# Side chains at the interface: a minibinder for a DUF1439 protein

Our target is a DUF1439 domain-containing protein from Pasteurellaceae: MKFLRQCTTLLVASTAILSAKANLLSISEAEINEYLSTKLSEKVPLQDKVGVPQLFELDYNLHSLTSQIGRTDEKKVAISGVIDGILKARGKKYDASIQLNMDTTPYYDPEKGALFLKDVRLLNWSATPAKYQSELQMFLPMLADGLASFLNATPVYTLDETQMKEAMVKKFGKAIIVENGSIKLEASIF

We begin with this 66-residue minibinder: DRSEDERILEELAASFRRDQAATIDRIADAIRRANESGGSEEQDVEIVTLALQYLLYHLTYHFAKA

Predicted starting complex, target first:
């Protein structure tokens, strides 16, 4: 979620001045996957301990985050990941893992200077061991639907016009285009 | 308008926090019932899946907030 916002900002900021063809700004699937593996942890706690003291403690690790950019005819961004959890409760330990695949369509609104993640979908998921899967069958789709409704209405990034590079993006940026293996910002030639 | 968007965001964030808090209450109730009965595999599955729901709310909130 914030990932696409960060990638879009970095793409625009890093390449807008250096390119002789400044109307085409892009980030590759490989660059997005490098961000997921090396930089996302600076913004989101991918590994932490959560819970309530003396009731339960849950150690989690969100890992194997990867993306597939524009690999389907719909030209969507797919993101997958694995959440490992170790629950300590009642003097016992329980191990569980959830694998998730989701997709979305990034959308740029040039009038608002805002990036949205539209049409978020939960494509599939599984829990290991499988005995936890039946109890989550109603919960995960409901959570994904709530998130999709939120993200359809709420931008994940709004350009900061006090930053010179972002002001230029707002003035000239037209659309985000998802291609096979890359995301590009289409801009007017100046 | 920005104030409408901010109100919508606040309402959704509050909803996530309420649902996370409600899940804690359900975990506490499930643990209490398991302690009273001596525990069973079915009760362990209930406790673990509620904890996983809590974790999913936690991660969703952090990703949405970021």
């Amino acid at each position: 979620m914030k990932f696409l916002r960060q990638c879009t900002t970095l793409l625009v900021a890093s390449t807008a001045i250096l390119s002789a063809k400044a109307n085409l700004l892009s980030i590759s699937e490989a660059e997005i996957n490098e961000y997921l593996s090396t930089k996302l942890s600076e913004k989101v706690p991918l590994q932490d301990k959560v819970g309530v003291p003396q009731l339960f403690e849950l150690d989690y690790n969100l890992h194997s985050l990867t993306s597939q950019i524009g690999r389907t005819d719909e030209k969507k961004v797919a993101i997958s990941g694995v959440i490992d959890g170790i629950l300590k409760a009642r003097g016992k330990k329980y191990d569980a893992s959830i694998q998730l695949n989701m997709d979305t369509t990034p959308y740029y609104d040039p009038e608002k200077g805002a990036l949205f993640l539209k049409d978020v979908r939960l494509l599939n998921w599984s829990a290991t061991p499988a005995k936890y899967q039946s109890e989550l069958q109603m919960f995960l789709p409901m959570l994904a639907d709530g998130l999709a409704s939120f993200l359809n209405a709420t931008p994940v990034y709004t350009l900061d016009e006090t930053q010179m590079k972002e002001a230029m993006v707002k003035k000239f940026g037209k659309a985000i285009i998802v291609e096979n293996g890359s995301i590009k910002l289409e801009a007017s030639i100046f | 308008d920005r104030s409408e968007d901010e109100r919508i965001l606040e309402e959704l964030a509050a909803s996530f926090r309420r649902d996370q808090a409600a899940t804690i209450d359900r975990i506490a109730d499930a643990i209490r019932r398991a302690n009273e009965s001596g525990g069973s595999e079915e009760q362990d599955v209930e406790i673990v899946t509620l904890a996983l729901q809590y974790l999913l709310y936690h991660l969703t909130y952090h990703f949405a907030k970021a």

The binder has two helices. Helix 2 lies along a largely hydrophobic site between the target's strands, which supply Leu58, Tyr60 and Ile83, and its helical surface, which supplies Tyr132, Phe139 and Leu143. Helix 1 reaches the target's Phe56, Arg90 and Phe150.

Every structure and outcome here is predicted by computer; nothing has been measured. Each step makes one swap in the best design so far, which we call the baseline.

## 1. F63I

The binder's Phe63, near the end of helix 2, rests against the target's Leu40, Val44 and Leu62. The predicted effect of F63I on binding is strongly favorable, and the swap enters the baseline. Isoleucine keeps only Val44, so added contact cannot explain the gain. Perhaps the ring is too bulky for this corner.

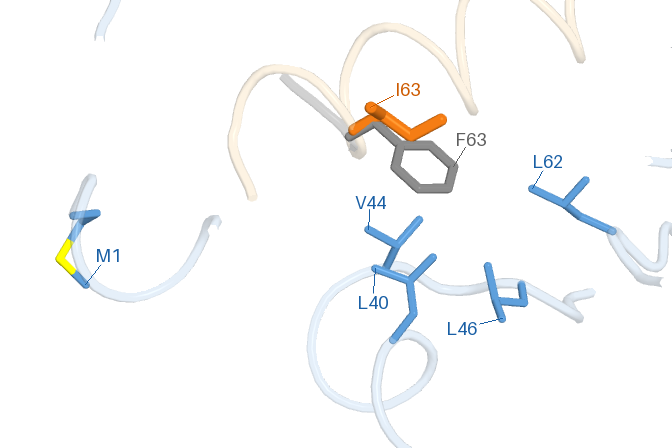
F63I beside the target's Leu40, Val44 and Leu62, with the old side chain gray, the new one orange and target residues blue. Only one of the repeated predictions is pictured each time, with dashes for its possible hydrogen bonds; the description keeps to bonds found in a majority of the models.

## 2. L12Y

On helix 1, the binder's Leu12 touches the target's Ser149 and Phe150. Against the baseline, L12Y is predicted to be about equivalent, so leucine stays. Tyrosine retains Phe150 but loses Ser149, and neighboring binder residues lose the target's Ala153 and Gly146. The larger side chain seems to bring no net benefit in this setting.

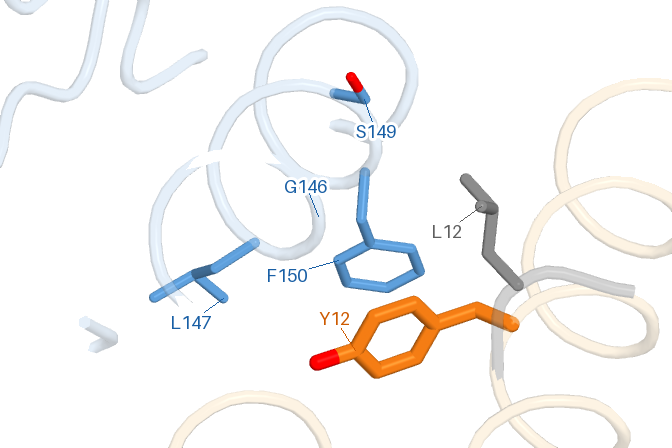
L12Y near the target's Gly146, Ser149 and Phe150.

## 3. L55D

Midway along helix 2, the binder's Leu55 meets the target's Leu58, Tyr60 and Ile83. Put simply, L55D is expected to make the binder stick far less tightly, and we drop it. The variant cannot be placed reliably on the target, so we have no new contacts to read. Burying a carboxylate among hydrophobic side chains is the likely cost.

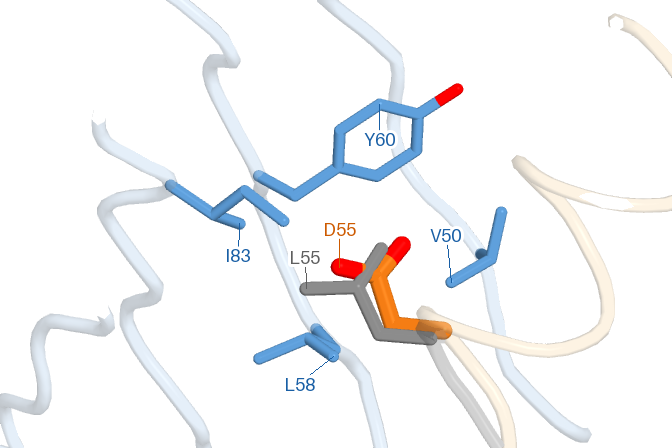
L55D with the target's Leu58, Tyr60 and Ile83.

## 4. Y54K

Next door, the binder's Tyr54 lies against the target's Val50 and Phe56. Variant Y54K shows a large loss in predicted affinity, so tyrosine remains. Lysine finds no lasting partner on the target. A flexible, charged chain is probably a poor cover for this nonpolar patch of strand.

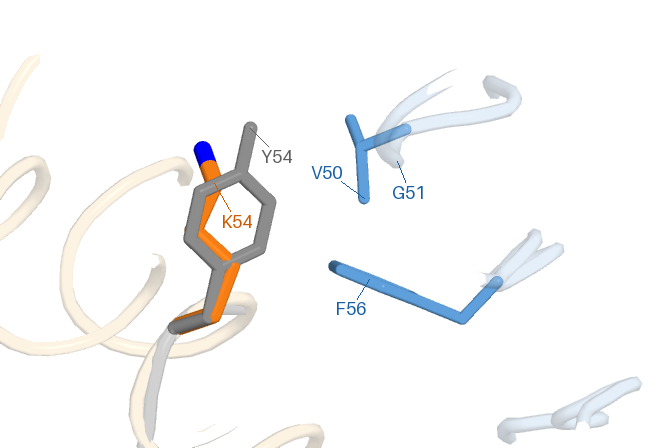
Y54K with the target's Val50, Gly51 and Phe56.

## 5. V45D

Early in helix 2, the binder's Val45 contacts the target's Lys131 and Tyr132. The computed effect of V45D on binding is severely detrimental, and we keep valine. Aspartate holds both contacts and even forms a salt bridge to Lys131. However, the binder's Thr49 loses the target's Tyr132, and its Leu52 loses the target's Ile98. The ion pair may not repay the cost of stripping water from a charge and disturbing nearby packing.

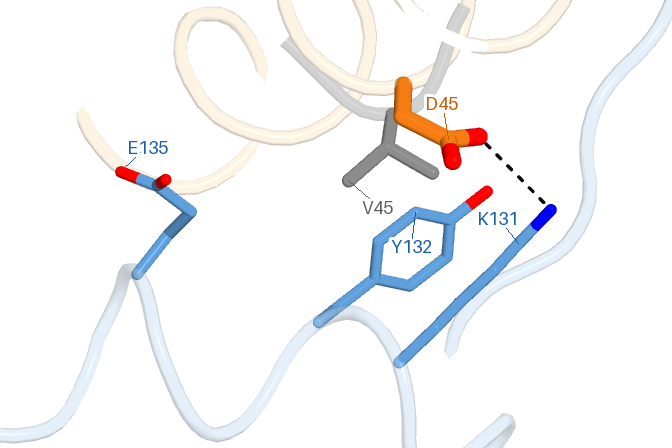
V45D with the target's Lys131, Tyr132 and Glu135.

## 6. V45L

Now the same valine, beside the target's Lys131 and Tyr132, becomes leucine. Compared with the baseline, V45L is predicted to bind worse and is set aside. Leucine also reaches the target's Glu135, but the same neighboring contacts disappear as with aspartate, along with the salt bridge made by the binder's Glu41. Together, the two swaps suggest that this spot suits something both compact and nonpolar.

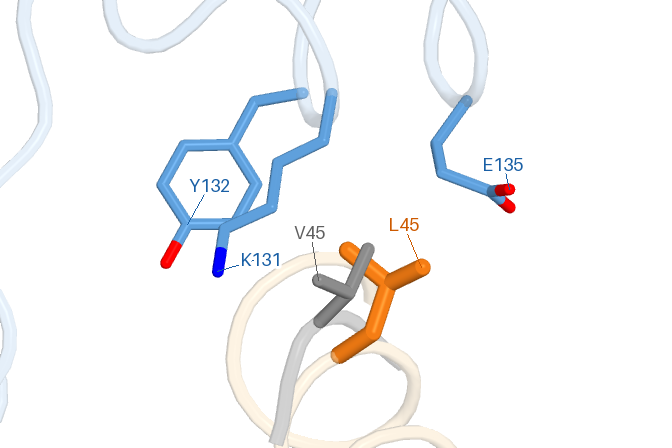
V45L with the target's Lys131, Tyr132 and Glu135.

## 7. T60F

Late in helix 2, the binder's Thr60 sits against the target's Leu143 and Leu147. In short, T60F makes the modelled binder stick less tightly, so threonine stays. Phenylalanine touches the same two leucines, which leaves the loss unexplained by contacts. There may simply be too little room for a ring.

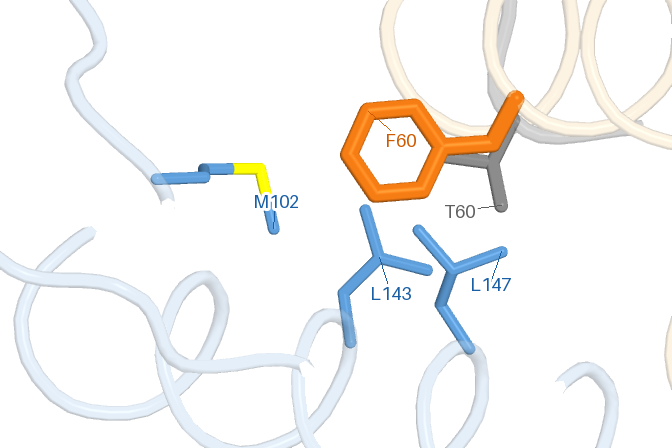
T60F near the target's Met102, Leu143 and Leu147.

## 8. L9R

Back on helix 1, the binder's Leu9 touches the target's Phe150, Ala153 and Thr154. Variant L9R shows a gain in predicted affinity and becomes the baseline. Arginine keeps Phe150 and Thr154, while the binder's Phe16, Tyr54 and Ile63 pick up the target's Leu143, Gly51 and Met1, respectively. No salt bridge appears. Arginine's long stem may stand in for leucine while the binder settles a little differently.

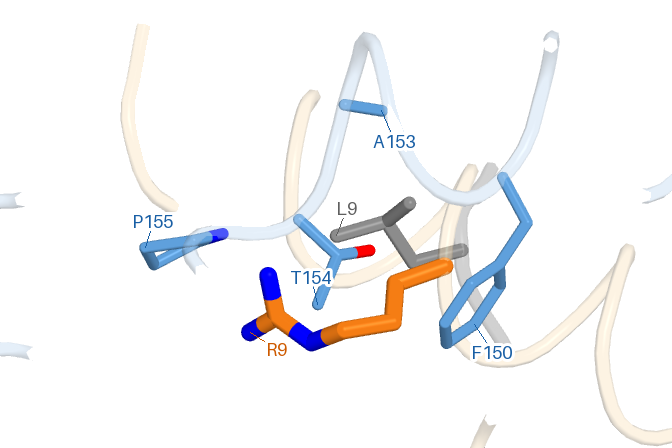
L9R with the target's Phe150, Ala153, Thr154 and Pro155.

## 9. L59T

The binder's Leu59, on helix 2, nestles against the target's Tyr60 and Ile83. The predicted effect of L59T on binding is strongly detrimental, so leucine is retained. Threonine only grazes those residues, and helix 1 loses contacts with the target's Val52, Leu55 and Leu143. A shorter, more polar side chain probably leaves this hydrophobic space underfilled.

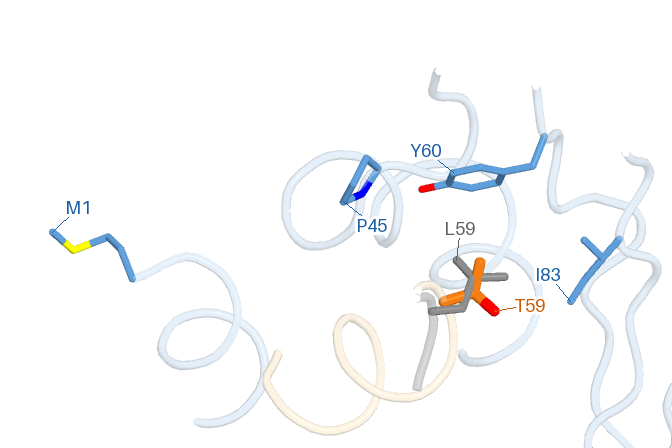
L59T with the target's Tyr60 and Ile83.

## 10. E41W

At the start of helix 2, the binder's Glu41 forms a salt bridge with the target's Lys131. Set against the baseline, E41W is computed to be roughly equivalent, and we keep glutamate. Tryptophan makes no stable contact with the target. The lost bridge appears to contribute little, as is common for ion pairs exposed to water.

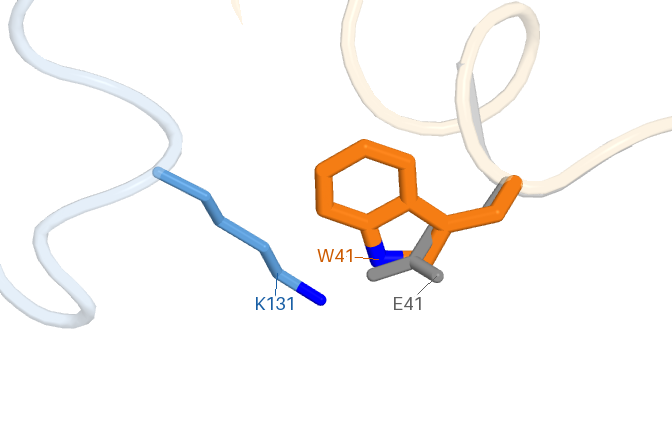
E41W with the target's Lys131.

## 11. I47Q

The binder's Ile47, on helix 2, just brushes the target's Leu87, Ala89 and Arg90. With I47Q, the binder is expected to stick much as before, and the baseline stands. Glutamine lies against the target's Arg90 and hydrogen-bonds to both it and Tyr94. Those bonds may merely replace ones already made with water.

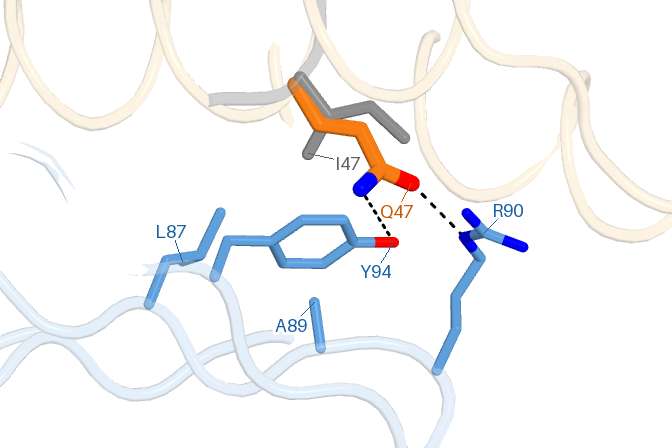
I47Q with the target's Leu87, Ala89, Arg90 and Tyr94.

## 12. Y54L

We return to the binder's Tyr54, now touching the target's Val50, Gly51 and Phe56. Variant Y54L shows essentially no change in predicted affinity and is not carried forward. Leucine keeps Val50 and Phe56 and trades Gly51 for the target's Leu58, with mixed gains and losses elsewhere. Recalling the lysine swap, we can infer that hydrophobic cover matters here more than the ring itself.

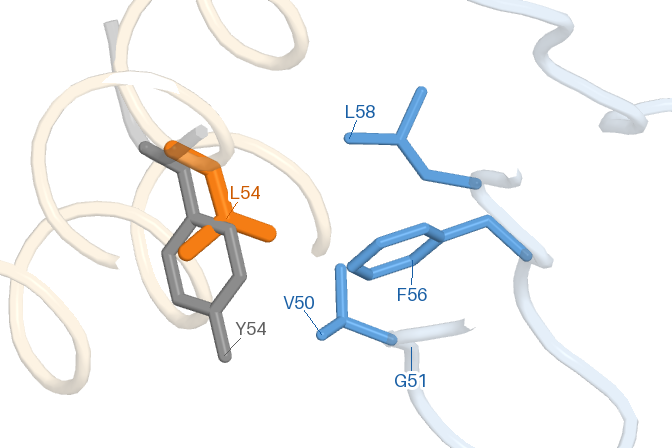
Y54L with the target's Val50, Gly51, Phe56 and Leu58.

## 13. L12Y

In the current baseline, the binder's Leu12 touches only the target's Phe150. The predicted effect of L12Y on binding is favorable, and we adopt it. Tyrosine hydrogen-bonds to the side chain and backbone of the target's Ser149, and rests against Ser149, Phe150 and Ala153. This same swap is neutral in step 2, and the two baselines differ only by L9R. Arg9, one turn away on the binder, may let the ring sit where its hydroxyl finds partners.

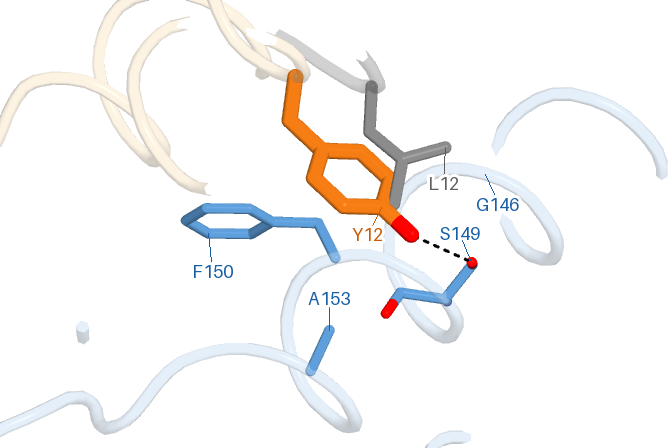
L12Y with the target's Ser149, Phe150 and Ala153.

## 14. I27L

Further along helix 1, the binder's Ile27 leans on the target's Phe56. Relative to the baseline, I27L is predicted to be about equal, so isoleucine stays. Leucine keeps that contact, and the backbone of the binder's Ala34 gains a hydrogen bond to the target's Arg90. Either isomer seems able to cover the ring.

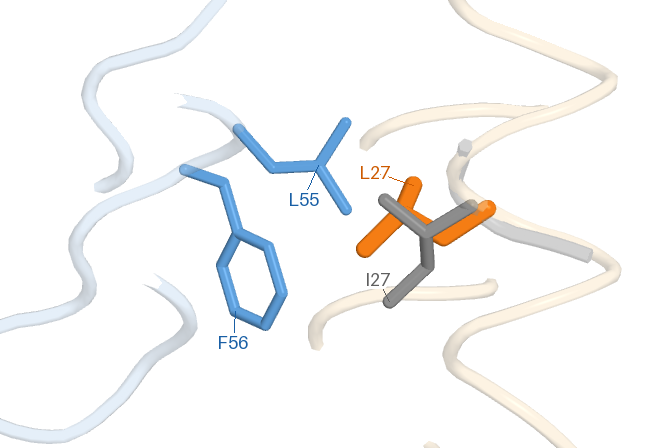
I27L with the target's Leu55 and Phe56.

## 15. I8N

Early in helix 1, the binder's Ile8 meets Thr154 in a target loop. Put simply, I8N leaves the modelled binder sticking about as tightly, and we make no change. Asparagine only skims the target's Ala153 and Thr154, while the binder's Arg9 regains contact with Thr154, possibly making up the difference.

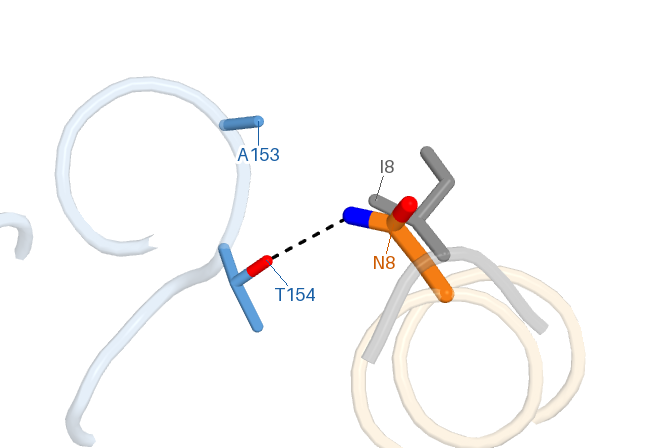
I8N with the target's Ala153 and Thr154.

## 16. R2M

At the tip of helix 1, the binder's Arg2 makes glancing contact with the target's Thr158, Leu159 and Asp160. Variant R2M shows no clear change in computed affinity, so arginine remains. Methionine settles against Thr158, but a contact this peripheral probably adds little.

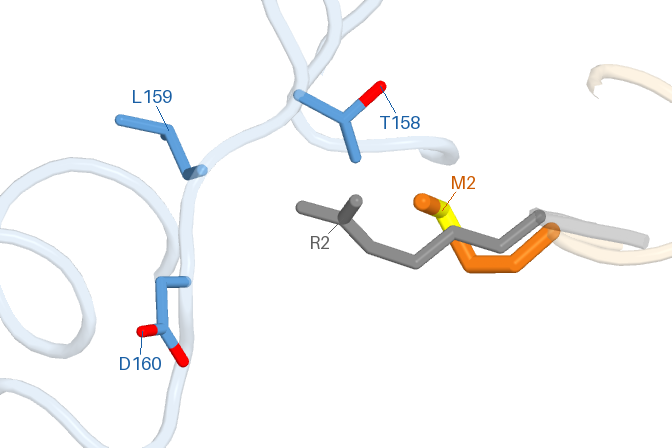
R2M with the target's Thr158, Leu159 and Asp160.

## What this target wants

The best design carries F63I+L9R+L12Y and is predicted to bind far better than the starting one: DRSEDERIREEYAASFRRDQAATIDRIADAIRRANESGGSEEQDVEIVTLALQYLLYHLTYHIAKA

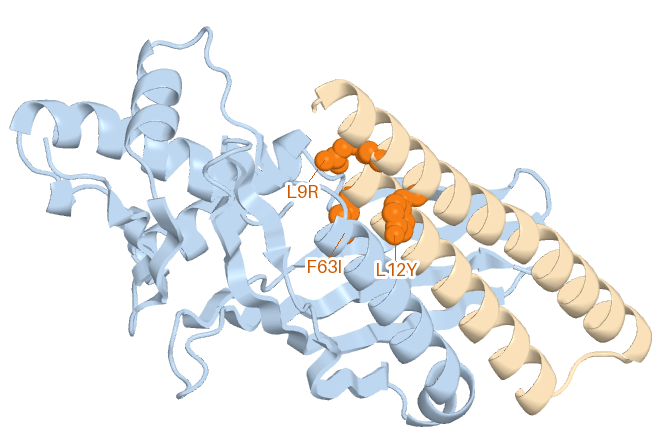
The final complex, with the target pale blue, the binder pale orange and the side chains from F63I+L9R+L12Y as orange spheres.

The predictions favor a hydrophobic face on binder helix 2. Its Leu55 and Leu59 cover the region around the target's Tyr60, and position 54 takes tyrosine or leucine against the target's Val50 and Phe56. Size matters too: valine is preferred to leucine at binder position 45, threonine to phenylalanine at 60, and isoleucine to phenylalanine at 63.

On binder helix 1, they favor Arg9 beside the target's Phe150 and, with that in place, Tyr12 bonding to the target's Ser149. Binder positions 2, 8, 27, 41 and 47 each tolerate the one swap tried.

What the predictions most disfavor is putting aspartate at binder position 45 or 55, lysine at 54, or a short polar side chain at 59. They reward keeping that face nonpolar and closely fitted, even when a charged swap offers a salt bridge.